# An antibody Fv against a Burkholderiales phospholipid synthase

The starting design was an antibody Fv that sat on its target through two light-chain loops, CDR-L1 and CDR-L3. The target was a Burkholderiales phosphatidylserine/phosphatidylglycerophosphate/cardiolipin synthase, possibly just one domain of it.

Target: MSIYVIDGVRINAANDRVTHVRWGQVNPRNNQWANPAGPGIDEVIRAVDAIQGGDEVWTVFPVQGQTVLGPQVTVVVYPGGLEGIETADAANHPGRTMLDLPRI

Starting design: VH: QVQLVQSGAEVKKPGSSVKVSCKTSGGTFSKHAYNWVRQAPGQGPEWMGRVNPSKGTTNYAQKFQGRITITADKSTSTAYMELSSLTSEDTAIYYCARAYSSGGEEALDYWGQGTLVTVSS VL: QSVLTQPPSASGTPGQRVTISCSGSSSGIVTDEINWYQHLPGTAPKLLMSSIGGRASGVPARFSGSKSGTSASLAISGLRSEDEADYYCASWVILAKTWVFGGGTKLTVL

Numbering is sequential along each chain, and "heavy" and "light" denote the antibody's chains. In CDR-L1, light I29 lay against target V26, N31, Q32, W33 and V60, while light I29, V30 and D32 all hydrogen-bonded to target N31. CDR-L3 covered target P28, W58 and L69, and light K97 formed a salt bridge with target E56.

All structures and effects on binding here were computed, not measured. Each candidate was built on and compared with the best design so far, and its changes were kept only if it did better.

## Light S27D and G28L

Light S27 had a backbone hydrogen bond to target Q32, and light G28 grazed target N31 and Q32. The model predicted severely impaired binding. No reliable pose emerged, so contacts could not explain the loss.

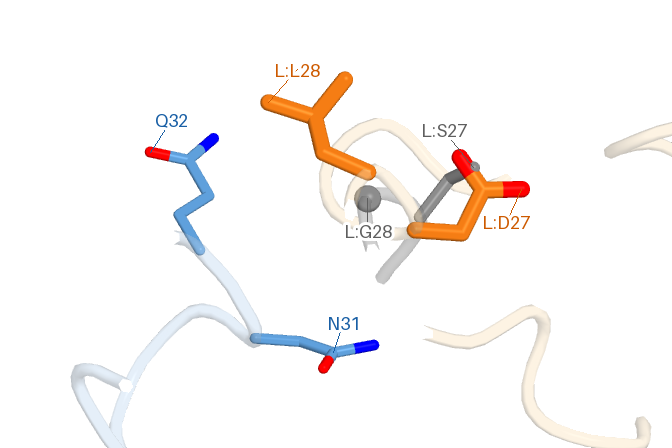
Light S27D and G28L near target N31 and Q32, with old side chains gray, new ones orange and target residues blue. The close-ups each come from a single predicted structure, whose polar contacts are dashed; the description keeps to bonds found in a majority of the models.

## Light S26Q and I29L

Light S26 bonded to the backbone of target R29 and touched target N30; light I29 filled the patch around target W33. The pair probably left the binder binding far less tightly. The pose shifted, light L29 retained only target N31, and light Q26 hardly made contact. Leucine branches differently from isoleucine and may have fitted poorly.

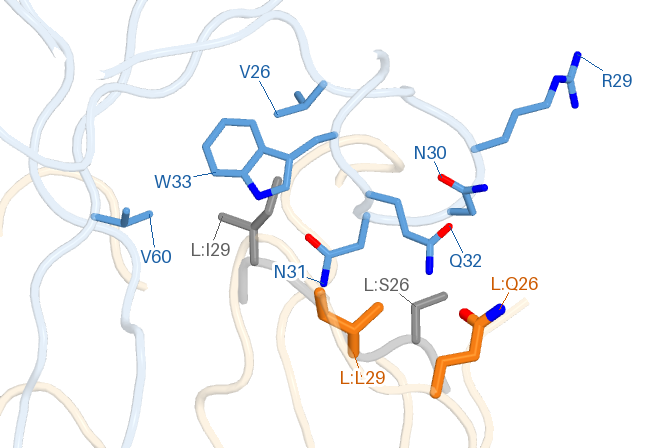
Light I29L and S26Q near target R29, N31 and W33.

## Light S27E and I29K

Light S27 bonded to target Q32, and light I29 rested on target V26, W33 and V60. With these changes, the expected grip was far looser. The pose was uncertain, but a charged lysine plausibly suited that hydrophobic patch badly.

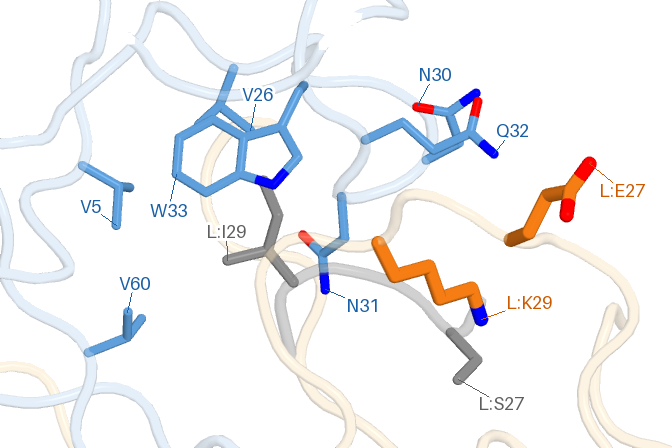
Light I29K and S27E near target V26, Q32, W33 and V60.

## Light I29K and E33N

Light I29 occupied the hydrophobic patch, whereas light E33 only brushed target Q66. Computed binding was severely impaired. Again there was no dependable pose, and the recurring lysine was the likelier cause.

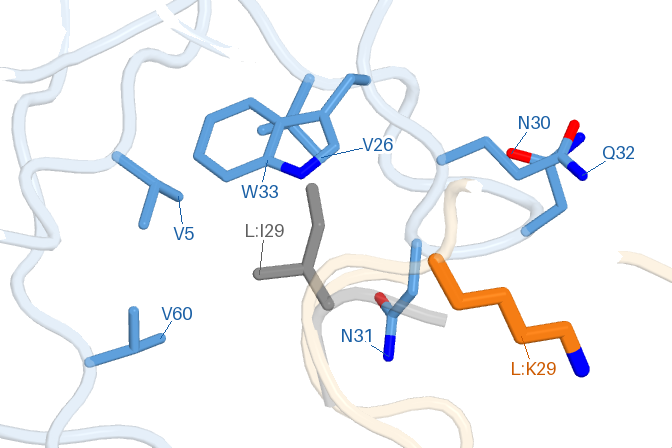
Light I29K near target V26, W33 and V60.

## Light S27N and D32T

Light S27 bonded to target Q32, and light D32 to target N31. This candidate was predicted to bind much less tightly. Both bonds disappeared, and new ones between light T31 and target T67 apparently did not compensate. Threonine lacks the carboxylate that makes aspartate a good partner for an asparagine amide.

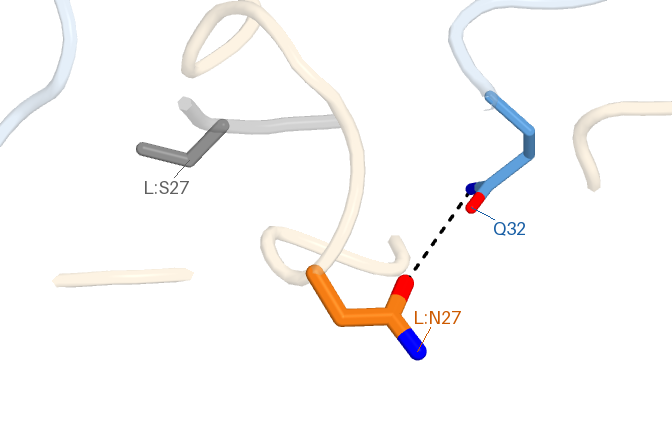
Light S27N near target Q32, with the old binder laid onto the new pose.

## Heavy E105Y, light G28N and V30F

Heavy E105 had no stable contact, and light G28 grazed target N31 and Q32. Light V30 touched target V68 and L69 and bonded to target N31 through its backbone. The modelled grip became far tighter, and all three changes were carried forward.

Light F30 kept the backbone bond and lay against target N31, T67 and L69. Light N28 settled on target Q32, while heavy Y105 skimmed target V68 and L69. Light Q1 gained a backbone bond with target R29, and light S27 lost its bond. Fuller surface coverage may have helped, though no single change could be credited.

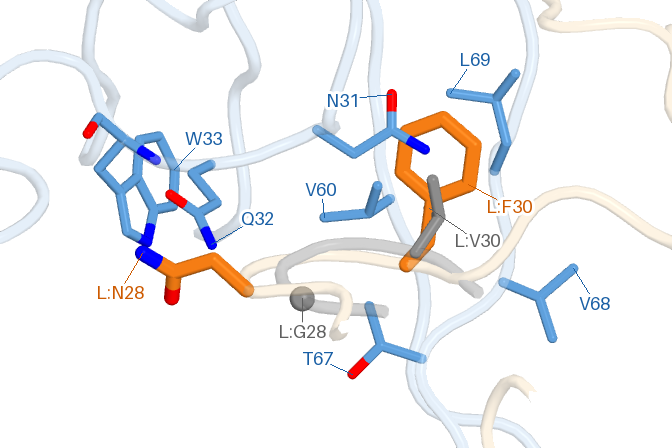
Light V30F and G28N near target N31, Q32, T67 and L69.

## Light S27G, I29L and L95M

Light S27 now only brushed target N30 and N31. Light I29 still filled its patch, and light L95 sat on target I3, P28 and W58. The prediction was a large loss of binding. Light G27 bonded to target Q32 and light M95 added target L69, but light L29 packed against only target V5 and W33. That poorer fit may have outweighed the gains.

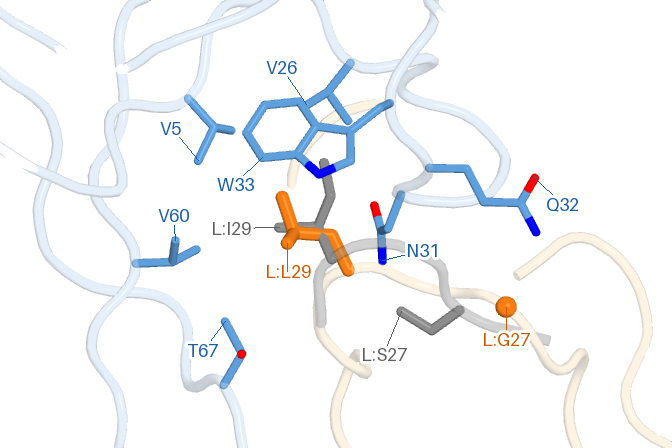
Light I29L and S27G near target V5, Q32 and W33.

## Light I29V and L95A

Light I29 spanned target V26, W33 and V60, and light L95 spanned target I3, P28 and W58. Shortening both probably left binding far weaker. Light V29 lost target V26 and V60, and light A95 kept only target P28. The backbone bonds from light 29 and 30 to target N31 also went, suggesting that the loop had come unseated.

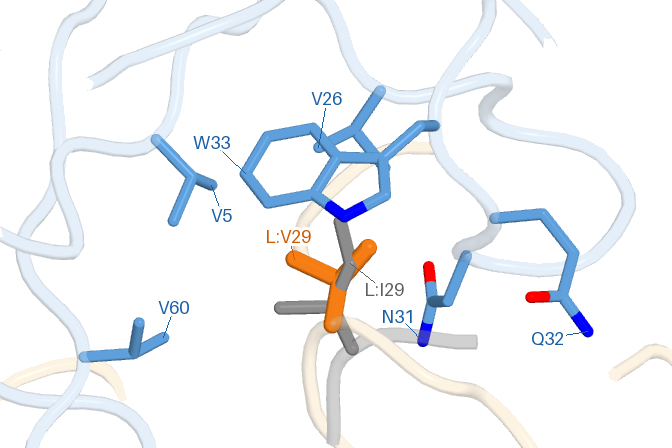
Light I29V near target V26, N31, W33 and V60.

## Light N28Y and I29F

Light N28 leaned on target Q32, and light I29 combined packing with a backbone bond to target N31. The binder was expected to grip far more loosely. Yet both aromatic rings kept the old packing, and light F29 added target V5. Its backbone bonded to target T67 instead of N31, so the extra bulk may have displaced the loop.

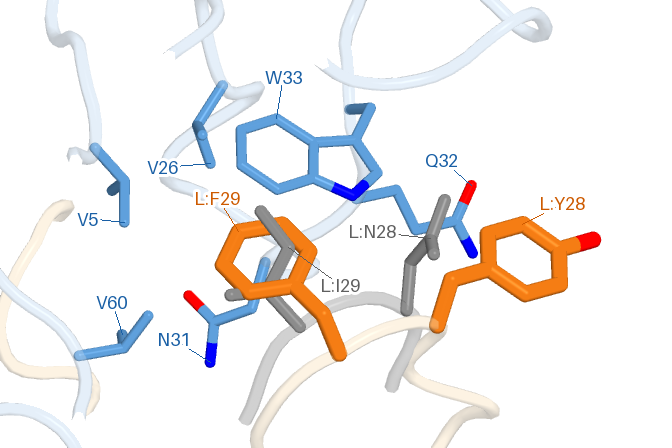
Light I29F and N28Y near target V5, N31, Q32 and W33.

## Light S27T, N28L and I29A

Light S27 grazed target N30 and N31, light N28 touched target Q32, and light I29 covered the hydrophobic patch. The model indicated impaired binding. Light A29 kept its backbone bond but packed only on target W33, and light L28 made just glancing contacts. New bonds from light T27 to target Q32 and light T31 to target T67 may have limited the loss.

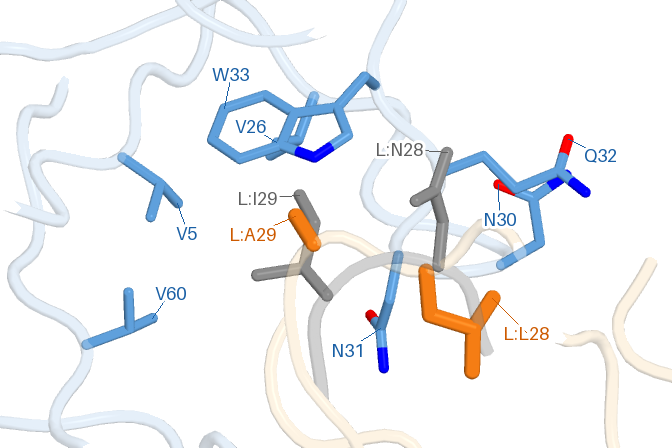
Light I29A and N28L near target N31, Q32 and W33.

## Light S27D and L95M

Light S27 was peripheral, while light L95 rested on target I3, P28 and W58. The pair probably made binding less tight. Light M95 added target V26 and N31, light D27 skimmed target Q32, and light N28 lost its packing there. These contacts gave no clear explanation.

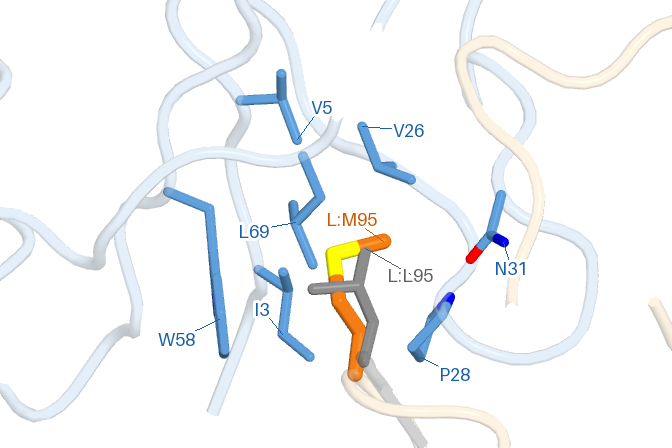
Light L95M near target I3, V26, P28 and W58.

## Light N28F and F30I

Light N28 touched target Q32, and light F30 lay on target N31, T67 and L69. The predicted grip was far looser. Without a trustworthy pose, the effects of adding one ring and removing the other could not be read.

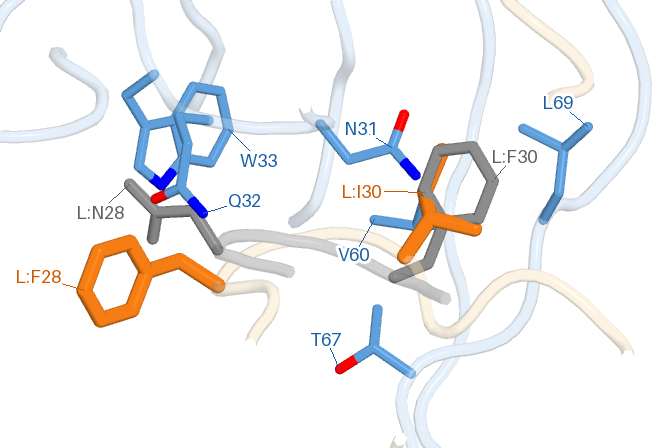
Light F30I and N28F near target N31, Q32, T67 and L69.

## Light F30L and D32A

Light F30 and D32 both hydrogen-bonded to target N31. Modelled binding fell sharply. Light L30 touched target V60, V68 and L69, but light A32 made no lasting contact. Light 29, 30 and 32 all lost their bonds to target N31, which likely undid the loop's anchoring.

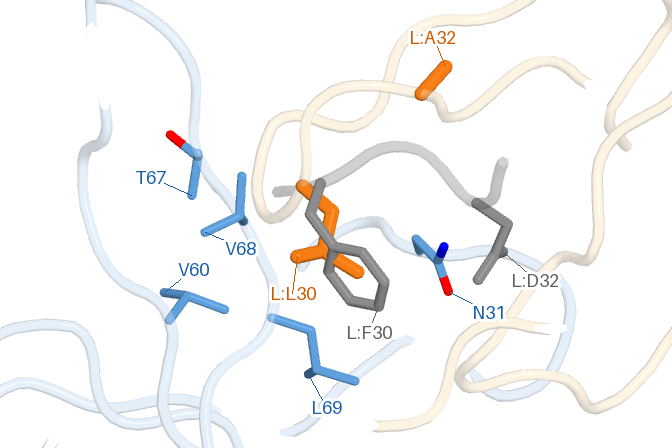
Light F30L and D32A near target N31, V60, V68 and L69.

## Light S27G, I29L and D32S

Light S27 grazed the target, light I29 filled its patch, and light D32 bonded to target N31. Binding was probably left much weaker. Light L29 missed target V60, and neither light S32 nor F30 bonded to target N31. Both the packing and the polar anchoring seemed to suffer.

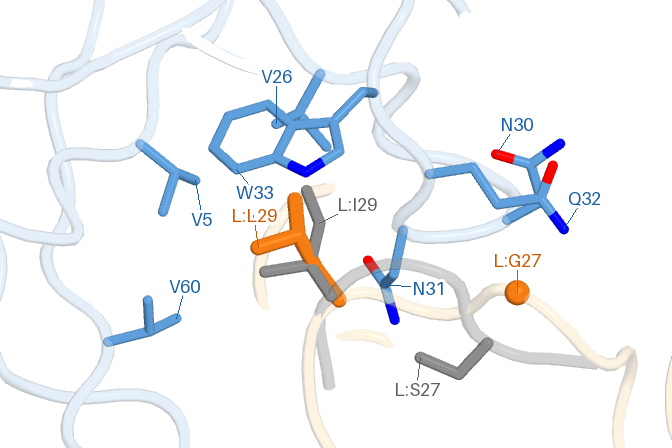
Light I29L and S27G near target V26, N31, W33 and V60.

## Light S26G and L95P

Light S26 brushed target N30 and Q32, and light L95 sat on target I3, P28 and W58. The computed grip became far looser. Light G26 remained marginal, while light P95 traded target I3 and W58 for V26 and N31. Light I29 and F30 lost their backbone bonds to target N31, so proline may have disturbed the neighbouring loop.

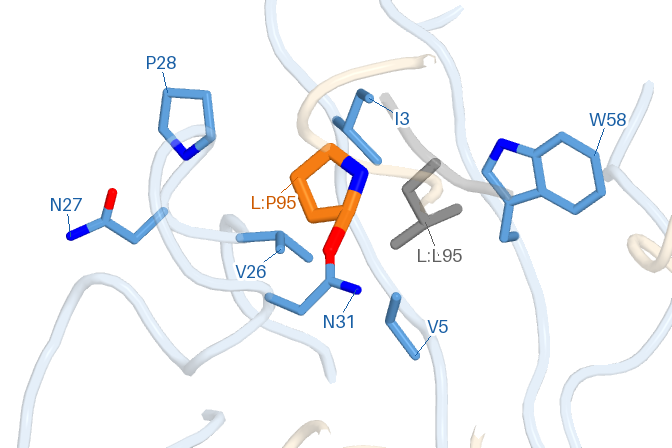
Light L95P near target I3, P28, N31 and W58.

## Heavy Y105F, light L95Y and K97Y

Heavy Y105 skimmed target V68 and L69, light L95 touched target I3, P28 and W58, and light K97 paired with target E56. The model predicted impaired binding. The pose moved, bringing heavy F105 onto target W58, L69 to P71 and H93. Light Y95 lost target W58, light Y97 replaced the salt bridge with a hydrogen bond, and light D32 released target N31. The heavy-chain gains apparently did not repay these losses.

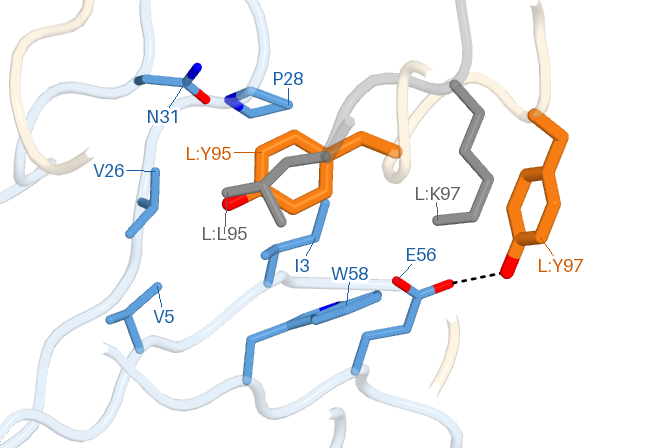
Light L95Y and K97Y near target I3, P28, E56 and W58.

## Heavy G104V and light I94P

Heavy G104 had no stable contact, and light I94 rested on target W58 and L69. The pair probably left the binder binding more tightly, and both changes were kept. Heavy V104 and light P94 both met target L69, and light F30 reached target V60, although light P94 gave up target W58. Better burial of that leucine, or stiffer loops, could explain the gain.

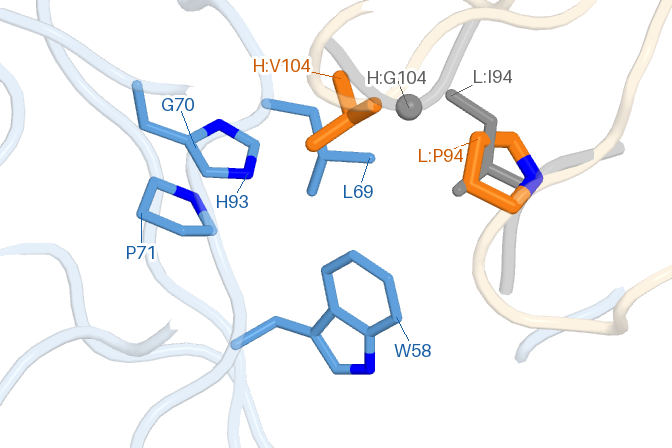
Light I94P and heavy G104V near target W58 and L69.

## Light N28Y, I29M and L95N

Light N28 touched target N31 and Q32, while light I29 and L95 held their hydrophobic patches. The expected grip was far looser. No credible pose formed, though polar asparagine was plausibly a poor match for target I3, P28 and W58.

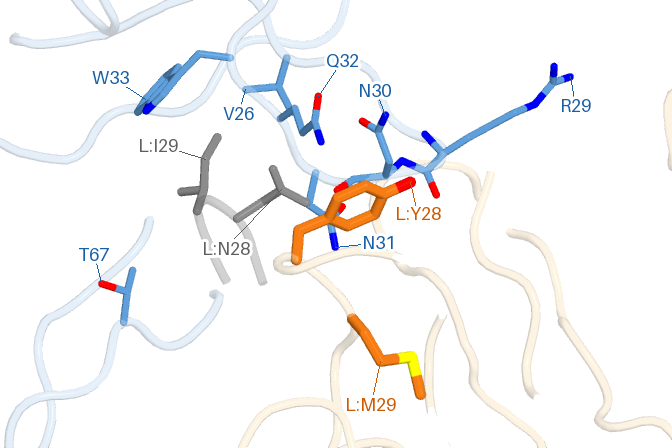
Light I29M and N28Y near target V26, N31, Q32 and W33, with the variant laid onto the earlier design's pose.

## Final design

The best design overall carried heavy G104V and E105Y with light G28N, V30F and I94P. It was predicted to bind far better than the starting design, with a confidently modelled interface.

Final design: VH: QVQLVQSGAEVKKPGSSVKVSCKTSGGTFSKHAYNWVRQAPGQGPEWMGRVNPSKGTTNYAQKFQGRITITADKSTSTAYMELSSLTSEDTAIYYCARAYSSGVYEALDYWGQGTLVTVSS VL: QSVLTQPPSASGTPGQRVTISCSGSSSNIFTDEINWYQHLPGTAPKLLMSSIGGRASGVPARFSGSKSGTSASLAISGLRSEDEADYYCASWVPLAKTWVFGGGTKLTVL

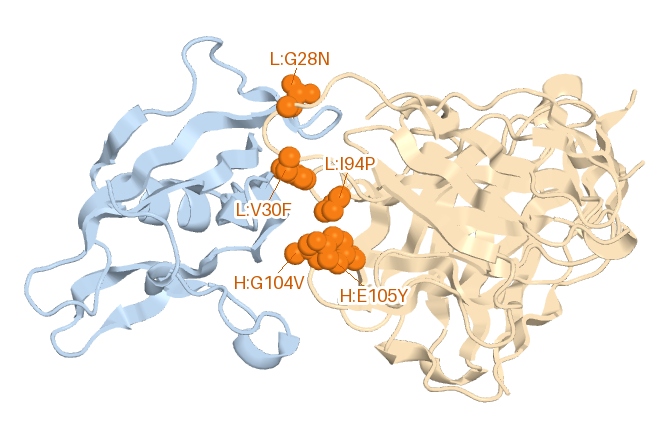
The final complex, with the target pale blue, the binder pale orange and the changed side chains as orange spheres.

## What this target wants

The predictions favored isoleucine at light 29, against target V26, W33 and V60, and leucine at light 95, against target I3, P28 and W58. They also favored hydrogen bonds to target N31 from light D32 and the backbones of light 29 and 30, plus a positive charge at light 97 facing target E56.

Gains came with asparagine at light 28 beside target Q32, and with nonpolar cover around target L69 from light F30, light P94 and heavy V104. Heavy Y105 came with a gain but made little contact.

Changes always came in groups, so individual preferences remain inferences. Still, the predictions argued against replacing light I29 or L95, even conservatively, removing the carboxylate of light D32, or putting bulky side chains at light 28. Extra contacts did not make up for a loosened hold on target N31.